# Side-chain replacements in a nanobody against GroES

The target is the co-chaperonin GroES from Candidatus Kaiserbacteria.

Target sequence: MKNATKKEIGIIPLGDRVLVRPLSEQELSTASSLGIILPDAAKKAQTGQGEVIAVGAGKTLDSGEKVAAPVAAGDRVLYSKYSYEEVSADGIDYHILSADNLLAVFK

Starting nanobody, numbered sequentially rather than by an antibody scheme: QVQLQESGGGLVQPGGSLRLSCAASGSVSGIYARGWYRQPPGKQREWVATILSTGFTNYADSVKGRFAISRDNAKNTVYLQMNDLKPEDTAVYYCNAHAGTVSSWGQGTQVTVSS

Predicted structure:
């Protein structure tokens, strides 16, 4: 049997955290051609945009219920740059942030 | 789903050159990064090079200046040009692609650097 292309899951965010790939300037220009323009907002350097790569299983509440960030893999998000961790792996930069630092989902 | 096929491996003398290819097919539109890894005999797989969808490239220190990653978007193919090859470059070379939450891997191609 010929081997098929293998799949692996990489960095797994814990709790309510979200793994985000920050969008490049070129990718942000493509989003602008779709009618979403944020060049002046980006000048403050307090927010970023990214693609959600993975979503944690959720924060366990005192009730025992788990609540995850209200996003899914593949979503484009606006997030706060004041409270994230930067992770670089294999030549790729990622940001890990809690759900509280997600500001918006672009639909 | 992304399908990856490596080619171009072989036996080469020290100081020689080899070019690996990795053709991607299937659902290629979501790929944000492609790369090469290698697994030397008896060792863990290690990262070699990455090319981002923007064209930006990154390399492991052990191959900088000797290896070059490039792409041909019309063919959905990524290349690894390996120059000044050394015996320690002997490994199975795997290409990969990152799309969404998934990292897809080819089946590998053997590179052997030996006199």
């Amino acid at each position: 049997m010929k081997n098929a292309t293998k799949k692996e899951i990489g960095i797994i965010p814990l709790g309510d955290r979200v793994l985000v790939r920050p969008l490049s300037e070129q990718e942000l220009s493509t989003a602008s051609s779709l009618g979403i323009i944020l060049p002046d907002a980006a000048k403050k350097a307090q927010t970023g945009q990214g693609e959600v790569i993975a979503v944690g299983a959720g924060k366990t509440l005192d009730s025992g219920e788990k609540v995850a960030a209200p996003v899914a893999a593949g979503d484009r998000v606006l997030y706060s740059k004041y409270s994230y961790e930067e992770v670089s792996a294999d030549g790729i930069d990622y940001h890990i942030l809690s759900a509280d630092n997600l500001l918006a989902v672009f639909k | 789903q992304v399908q990856l096929q490596e080619s171009g491996g072989g036996l080469v003398q020290p100081g020689g050159s080899l070019r690996l290819s990795c053709a991607a097919s299937g659902s290629v539109s979501g790929i944000y990064a492609r790369g090469w890894y290698r697994q030397p005999p008896g060792k863990q797989r290690e990262w070699v090079a990455t090319i981002l969808s923007t064209g930006f490239t990154n390399y492991a220190d052990s191959v900088k200046g000797r290896f070059a990653i490039s792409r041909d978007n019309a063919k959905n193919t990524v290349y690894l040009q390996m120059n000044d090859l050394k015996p320690e470059d002997t490994a199975v070379y795997y290409c990969n692609a990152h799309a969404g939450t998934v990292s897809s891997w080819g089946q590998g191609t053997q590179v052997t650097v030996s006199s």

Every binding outcome and structure here comes from prediction, not measurement.

## Step 1: histidine 98 to phenylalanine

His98, in the binder's CDR3 loop, rests against target Ile92. With phenylalanine there, computed binding goes up, and the replacement is kept. The new ring reaches both Ile9 and Ile92 of the target, and binder Trp105 gains a backbone hydrogen bond with target Thr5. A nonpolar ring probably suits two isoleucines better than polar histidine does.

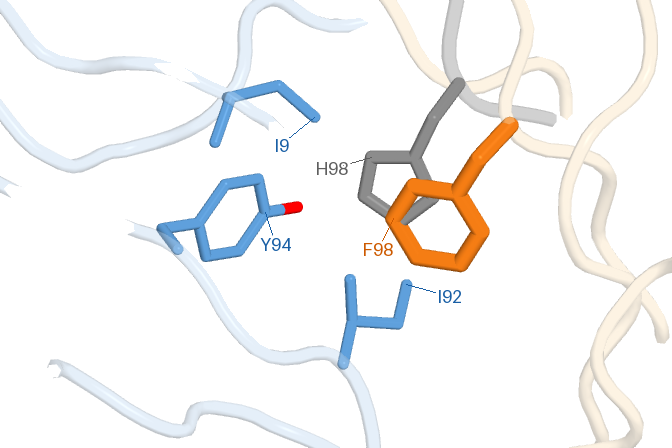
Histidine 98 to phenylalanine, with the old side chain gray, the new one orange, and target Ile9, Ile92 and Tyr94 blue. These views use one predicted model apiece and draw its polar contacts as dashes; some don't hold up in repeat predictions, and the text doesn't count them.

## Step 2: leucine 52 to phenylalanine

Leu52, in CDR2, only grazes target Gly91 and Ile92. The replacement is expected to hurt and is dropped. Phe52 lies against target Arg21 and Ile92, and binder Tyr32 gains contacts. However, binder Ala33 leaves target Ile92 and the framework's hydrogen bonds to target Asp90 are rearranged or lost, which may outweigh the gains.

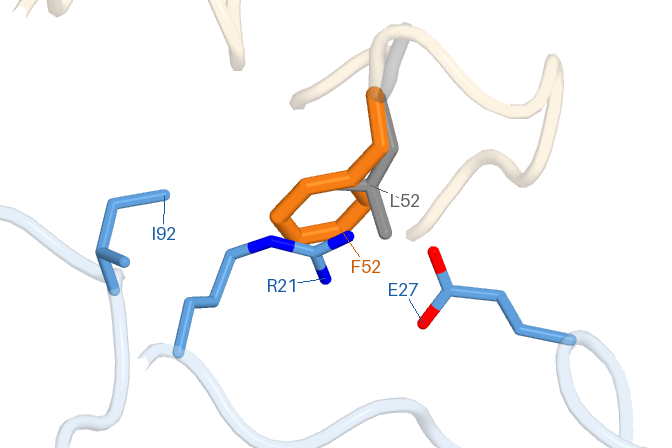
Leucine 52 to phenylalanine near target Arg21 and Ile92, with the old binder laid onto the new pose.

## Step 3: tyrosine 32 to phenylalanine, leucine 52 to phenylalanine, phenylalanine 98 to leucine, serine 103 to glycine

Tyr32, in CDR1, touches target Arg21, Leu52 skims the surface, and Phe98 meets the two target isoleucines. Ser103, in CDR3, hydrogen-bonds to the backbone of target Lys7. The variant is a poorer predicted binder than the best design so far. The pose shifts: Phe32 and Phe52 both meet target Arg21 and Ile92, but Leu98 moves to target Glu8 and Gly103 loses the Lys7 bonds. Weaker CDR3 anchoring is a plausible cause.

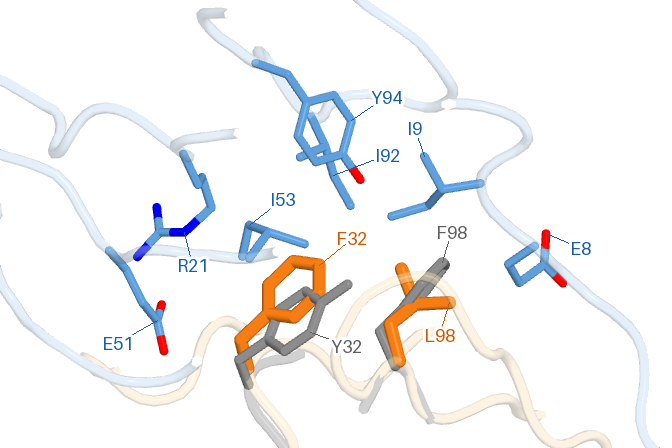
Tyrosine 32 to phenylalanine and phenylalanine 98 to leucine near target Glu8, Arg21 and Ile92, overlaid in the new pose.

## Step 4: asparagine 58 to leucine, phenylalanine 98 to arginine, threonine 101 to phenylalanine, serine 103 to glutamine

Asn58, in CDR2, hydrogen-bonds to target Gly91. In CDR3, Phe98 touches target Ile9 and Ile92, Thr101 meets Ile53 and Ala73, and Ser103 holds Lys7. Computed binding is essentially unchanged, and nothing is kept. In a shifted pose, Arg98 forms a salt bridge with target Asp90 and Phe101 covers target Ile9 and Ile12, while Leu58 lacks the hydrogen bond. Gains and losses may cancel.

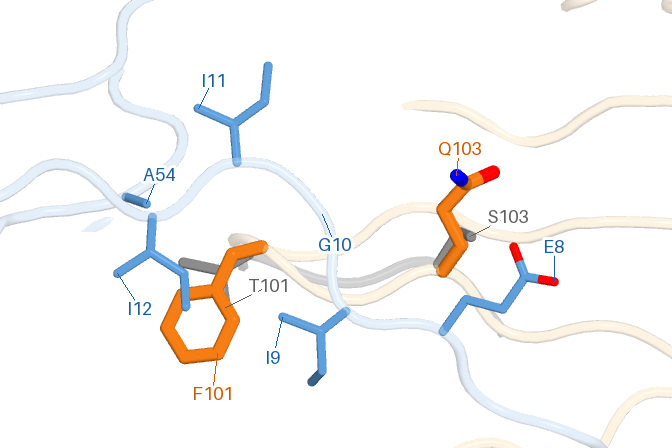
Threonine 101 to phenylalanine and serine 103 to glutamine near target Glu8, Ile9 and Ile12, overlaid in the new pose.

## Step 5: leucine 52 to phenylalanine, threonine 101 to leucine

Binder Leu52 makes little contact, and Thr101 sits against target Ile53 and Ala73. This pair outperforms the best design so far in silico and is carried forward. Leu101 forms a backbone hydrogen bond with target Ile9 and nestles among Ile9, Ile12 and Ala54. Phe52 again meets target Arg21 and Ile92. Since Phe52 alone is unfavorable, the gain points to Leu101, probably because it fits this hydrophobic patch.

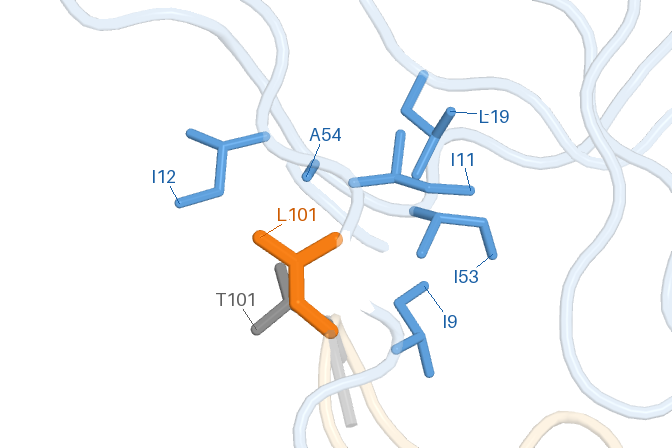
Threonine 101 to leucine near target Ile9, Ile12 and Ala54, overlaid in the new pose.

## Step 6: tyrosine 32 to serine, phenylalanine 52 to glutamate

Both binder rings touch target Arg21. Tyr32 also meets target Ile53 and hydrogen-bonds to Tyr94, while Phe52 meets Ile92. Computed binding goes down sharply, and no reliable pose emerges. Losing both rings probably strips away nonpolar contact that a possible charge pair with Arg21 cannot replace.

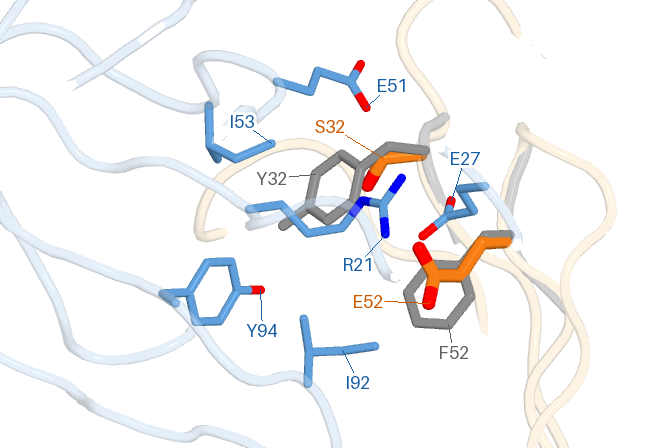
Tyrosine 32 to serine and phenylalanine 52 to glutamate near target Arg21, Ile92 and Tyr94, overlaid in the earlier pose.

## Step 7: alanine 33 to leucine, leucine 101 to isoleucine

Ala33, in CDR1, brushes target Ile92, and Leu101 occupies its hydrophobic patch. The pair is computed to be strongly unfavorable. The binder's placement becomes uncertain, so crowding at position 33 and a poor fit of isoleucine's branch at 101 are only possibilities.

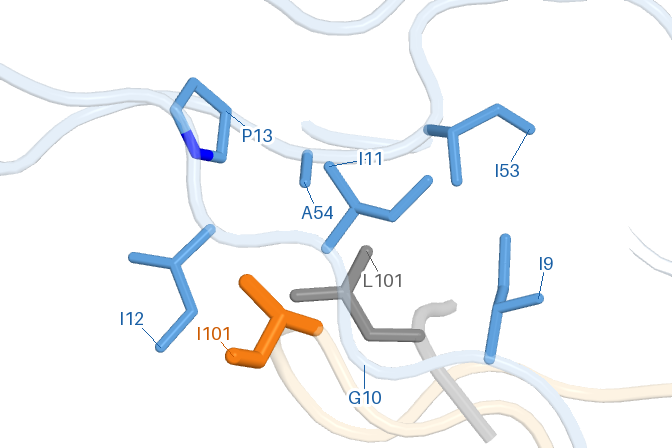
Leucine 101 to isoleucine near target Ile9, Ile12 and Ala54.

## Step 8: serine 104 to glutamate

Ser104, in CDR3, lies just within reach of target Ala4, Thr5 and Lys6. The replacement is expected to hurt greatly and is not kept. Glu104 rests against target Lys6, a seemingly suitable neighbor for an acid, so the contacts do not explain the loss.

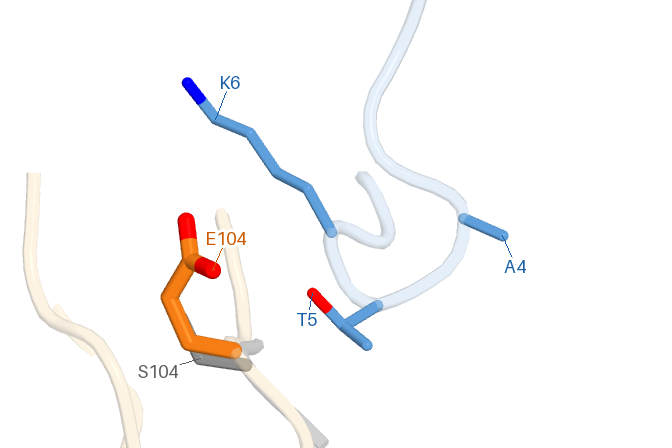
Serine 104 to glutamate near target Ala4, Thr5 and Lys6.

## Step 9: phenylalanine 56 to tyrosine, with alanine 99, serine 103 and serine 104 each to glutamate

Phe56, in CDR2, covers target Ser24, Gln26 and Glu27. In CDR3, Ala99 has no lasting contact, Ser103 bonds to target Lys7, and Ser104 is barely engaged. Computed binding goes up, and all four replacements are kept.

Tyr56 keeps the same partners, and Glu99 finds no steady one. Glu103 retains the backbone bond and lies against target Lys7, Ile9 and the like-charged Asp90, while Glu104 touches target Lys6. Negative charge may suit this lysine-rich strand, but no single replacement can be credited. Notice that Glu104, predicted to be harmful alone, is tolerated in this combination.

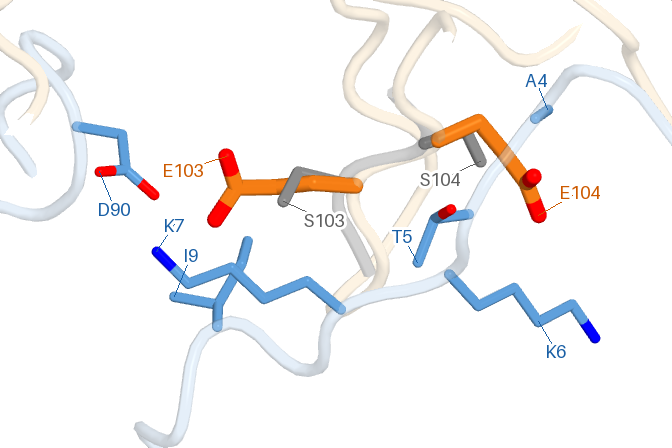
Serine 103 and serine 104 to glutamate near target Lys6, Lys7 and Asp90.

## Step 10: leucine 101 to glutamine, glutamate 103 to glutamine

Binder Leu101 touches target Ile12 and Ala54, and Glu103 sits close to target Asp90. The variant underperforms in silico. Both backbone bonds survive, and the glutamines add hydrogen bonds to the target's Ile11 backbone and Asp90. Contact with Ile12 disappears, however, suggesting that new hydrogen bonds do not repay the lost nonpolar contact or charge.

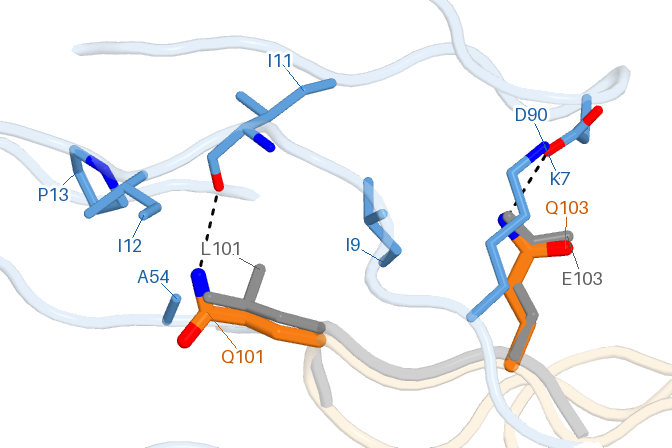
Leucine 101 and glutamate 103 to glutamine near target Ile11, Ile12 and Asp90.

## Step 11: tyrosine 32 to asparagine, tyrosine 56 to phenylalanine, leucine 101 to valine, glutamate 103 to arginine

Binder Tyr32 spans target Arg21, Ile53 and Tyr94, and Tyr56 lies by target Gln26. Leu101 and Glu103 pair with the backbone of target Ile9 and Lys7. The result is a much poorer predicted binder. Arg103 forms a salt bridge with target Asp90, but the backbone pairing slides to Gly10 and Glu8. Asn32 keeps only target Ile53, and binder Phe98 loses its partners. The slipped strand and lost ring contacts probably outweigh the bridge.

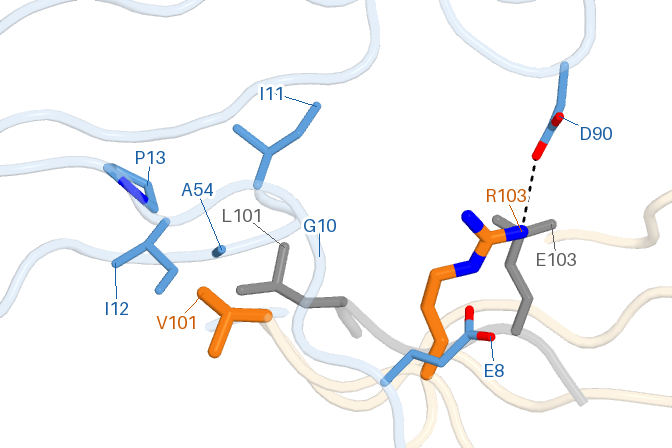
Leucine 101 to valine and glutamate 103 to arginine near target Glu8, Gly10 and Asp90.

## Step 12: threonine 50 to serine, threonine 54 to glutamate, leucine 101 to glutamate, glutamate 103 to proline

In CDR2, Thr50 touches target Ile92 and Thr54 hydrogen-bonds to target Glu27. Leu101 and Glu103 hold the target strand. Computed binding goes down steeply, leaving no dependable pose. Several causes are plausible: proline lacks the backbone NH used in strand pairing, Glu101 brings charge to a nonpolar patch, and Glu54 would face another acid.

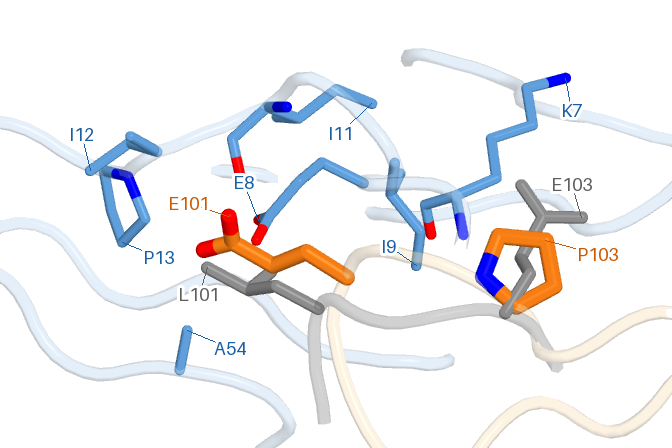
Leucine 101 to glutamate and glutamate 103 to proline near target Lys7, Ile9 and Ile12, overlaid in the earlier pose.

## Step 13: phenylalanine 98 to tyrosine, valine 102 to lysine

In CDR3, Phe98 now contacts target Asp90 and Ile92, and Val102 contacts target Lys6. The pair is computed to be highly unfavorable. Tyr98 meets target Ile9 and Ile92, while Lys102 only skims target Lys7 and Glu8. Either burying a hydroxyl or placing positive charge near lysines could be responsible.

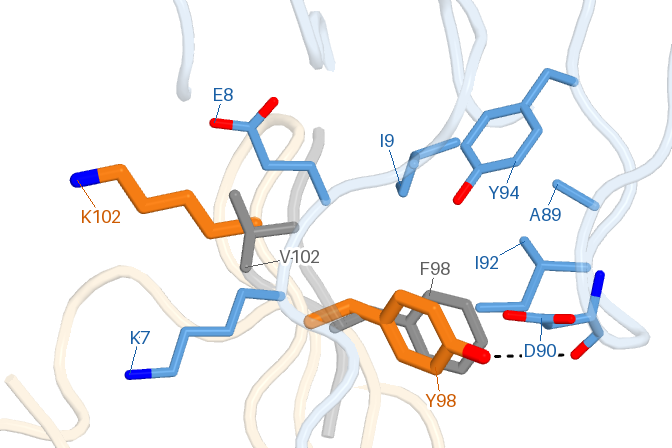
Phenylalanine 98 to tyrosine and valine 102 to lysine near target Lys7, Ile9 and Ile92.

## Step 14: phenylalanine 98 to tyrosine, leucine 101 to isoleucine

Binder Phe98 starts against target Asp90 and Ile92, and Leu101 against target Ile12 and Ala54. The variant underperforms badly in silico. Tyr98 again trades Asp90 for Ile9. Ile101 keeps its backbone bond but leaves the patch for target Glu8 and Ile9. Shape may therefore matter alongside hydrophobicity, though the tyrosine could equally be at fault.

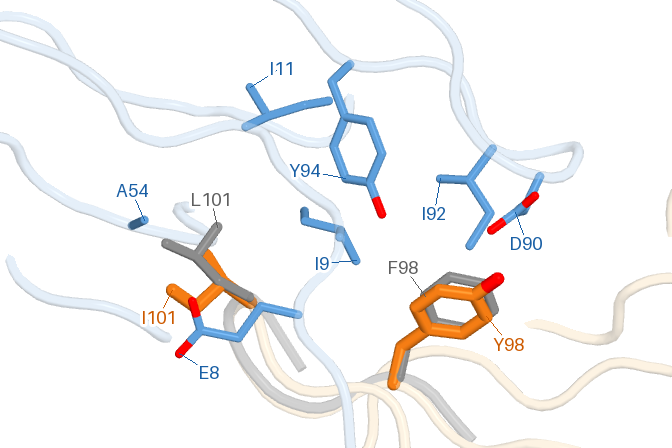
Phenylalanine 98 to tyrosine and leucine 101 to isoleucine near target Glu8, Ile9 and Ile92.

## Step 15: phenylalanine 98 to tyrosine, leucine 101 to glycine

These two binder side chains cover target Ile92 and Ile12, respectively. Replacing them is expected to hurt severely, and no trustworthy pose results. Glycine probably leaves the patch bare and loosens the loop. Every Tyr98 variant fares poorly, but none tests it alone.

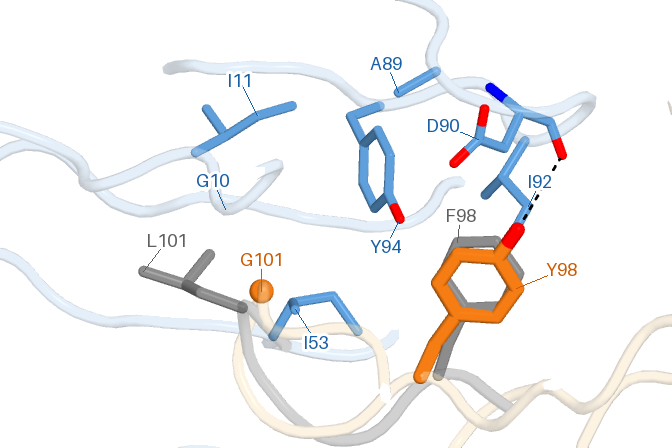
Phenylalanine 98 to tyrosine and leucine 101 to glycine near target Ile11, Asp90 and Ile92.

## Step 16: glutamate 103 to arginine

Binder Glu103 lies among target Lys7, Ile9 and Asp90, with neighbors of both charges. Reversing its charge sends computed binding far down, and the pose is no longer well defined. Arginine may be repelled by the target's lysines, or it may draw the strand out of register toward Asp90, as step 11 suggests.

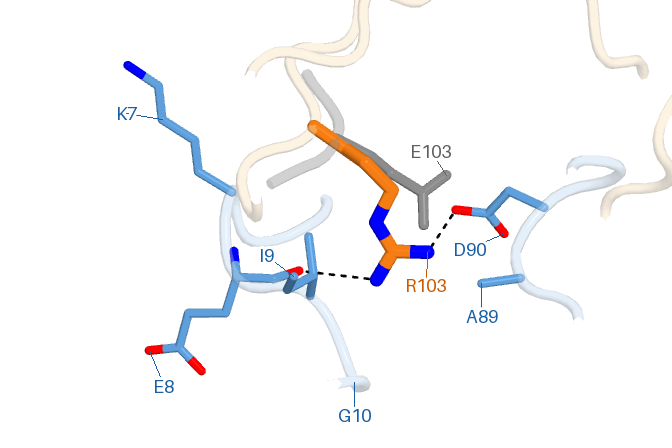
Glutamate 103 to arginine near target Lys7, Ile9 and Asp90.

## Step 17: glycine 100 to phenylalanine, leucine 101 to aspartate

Gly100, in CDR3, lightly touches target Ile9 and Ile53, while Leu101 covers target Ile12 and Ala54. This variant is a far poorer predicted binder and cannot be placed reliably. There may be no room for the ring, and aspartate is probably costly to bury among nonpolar residues.

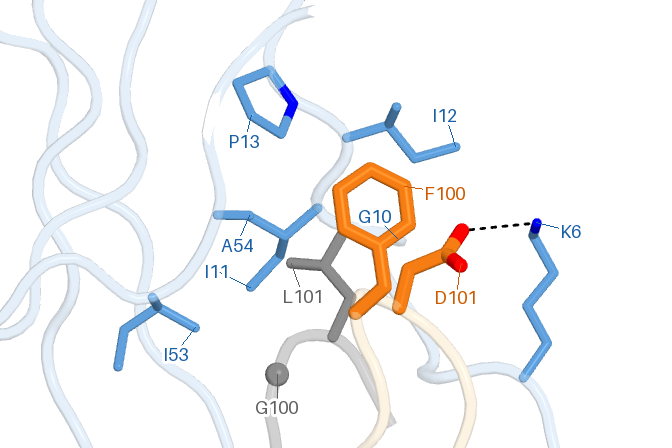
Glycine 100 to phenylalanine and leucine 101 to aspartate near target Ile12, Ile53 and Ala54.

## Step 18: glutamate 103 to threonine, glutamate 104 to valine

The two binder glutamates lie against target Lys7 and Lys6, respectively. Their joint replacement is computed to be very unfavorable. Thr103 retains only the backbone bond, and Val104 scarcely reaches the target. The loss of long, acidic side chains beside the lysines is the likely cause.

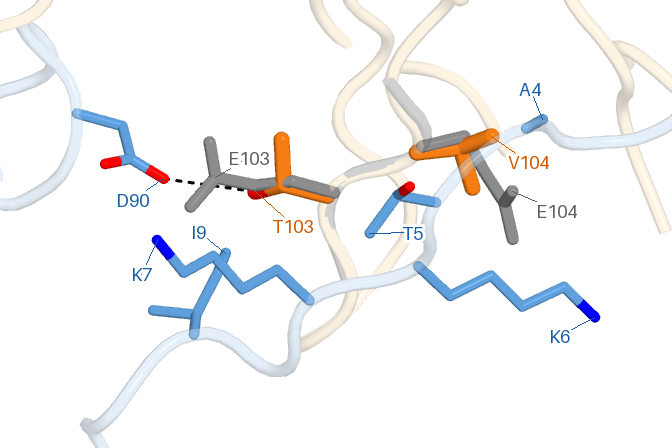
Glutamate 103 to threonine and glutamate 104 to valine near target Lys6, Lys7 and Asp90.

## What this target wants from a binder

The best design overall comes from step 9 and is a far better predicted binder than the start. It carries the new residues Phe52, Tyr56, Phe98, Glu99, Leu101, Glu103 and Glu104.

Final sequence: QVQLQESGGGLVQPGGSLRLSCAASGSVSGIYARGWYRQPPGKQREWVATIFSTGYTNYADSVKGRFAISRDNAKNTVYLQMNDLKPEDTAVYYCNAFEGLVEEWGQGTQVTVSS

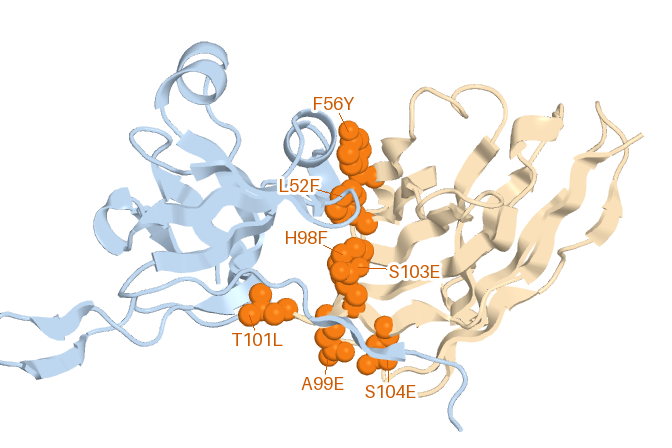
The final complex, with the target pale blue, the binder pale orange and the changed side chains as orange spheres.

The predictions favor a binder whose backbone at positions 101, 103 and 105 pairs with target Ile9, Lys7 and Thr5. The best-supported side chains are phenylalanine at 98, against target Ile92, and leucine at 101, against target Ile12 and Ala54. Glutamates at 103 and 104 appear to suit the target's lysines, but only as tested in combination, since Glu104 alone is expected to hurt.

Outside this stretch, the favored design keeps rings at 32 and 52 around target Arg21, with Thr54 and Tyr56 at target Glu27. Framework Tyr37 and Trp47 meet the target's Asp90–Gly91 loop.

The predictions argue most directly against arginine at 103. Combined replacements also caution against small polar residues at 32, tyrosine at 98, lysine at 102, proline at 103, and glycine or polar, acidic or beta-branched residues at 101. An added hydrogen bond or salt bridge does not raise computed binding here when it comes with a shifted strand or an uncovered Ile12.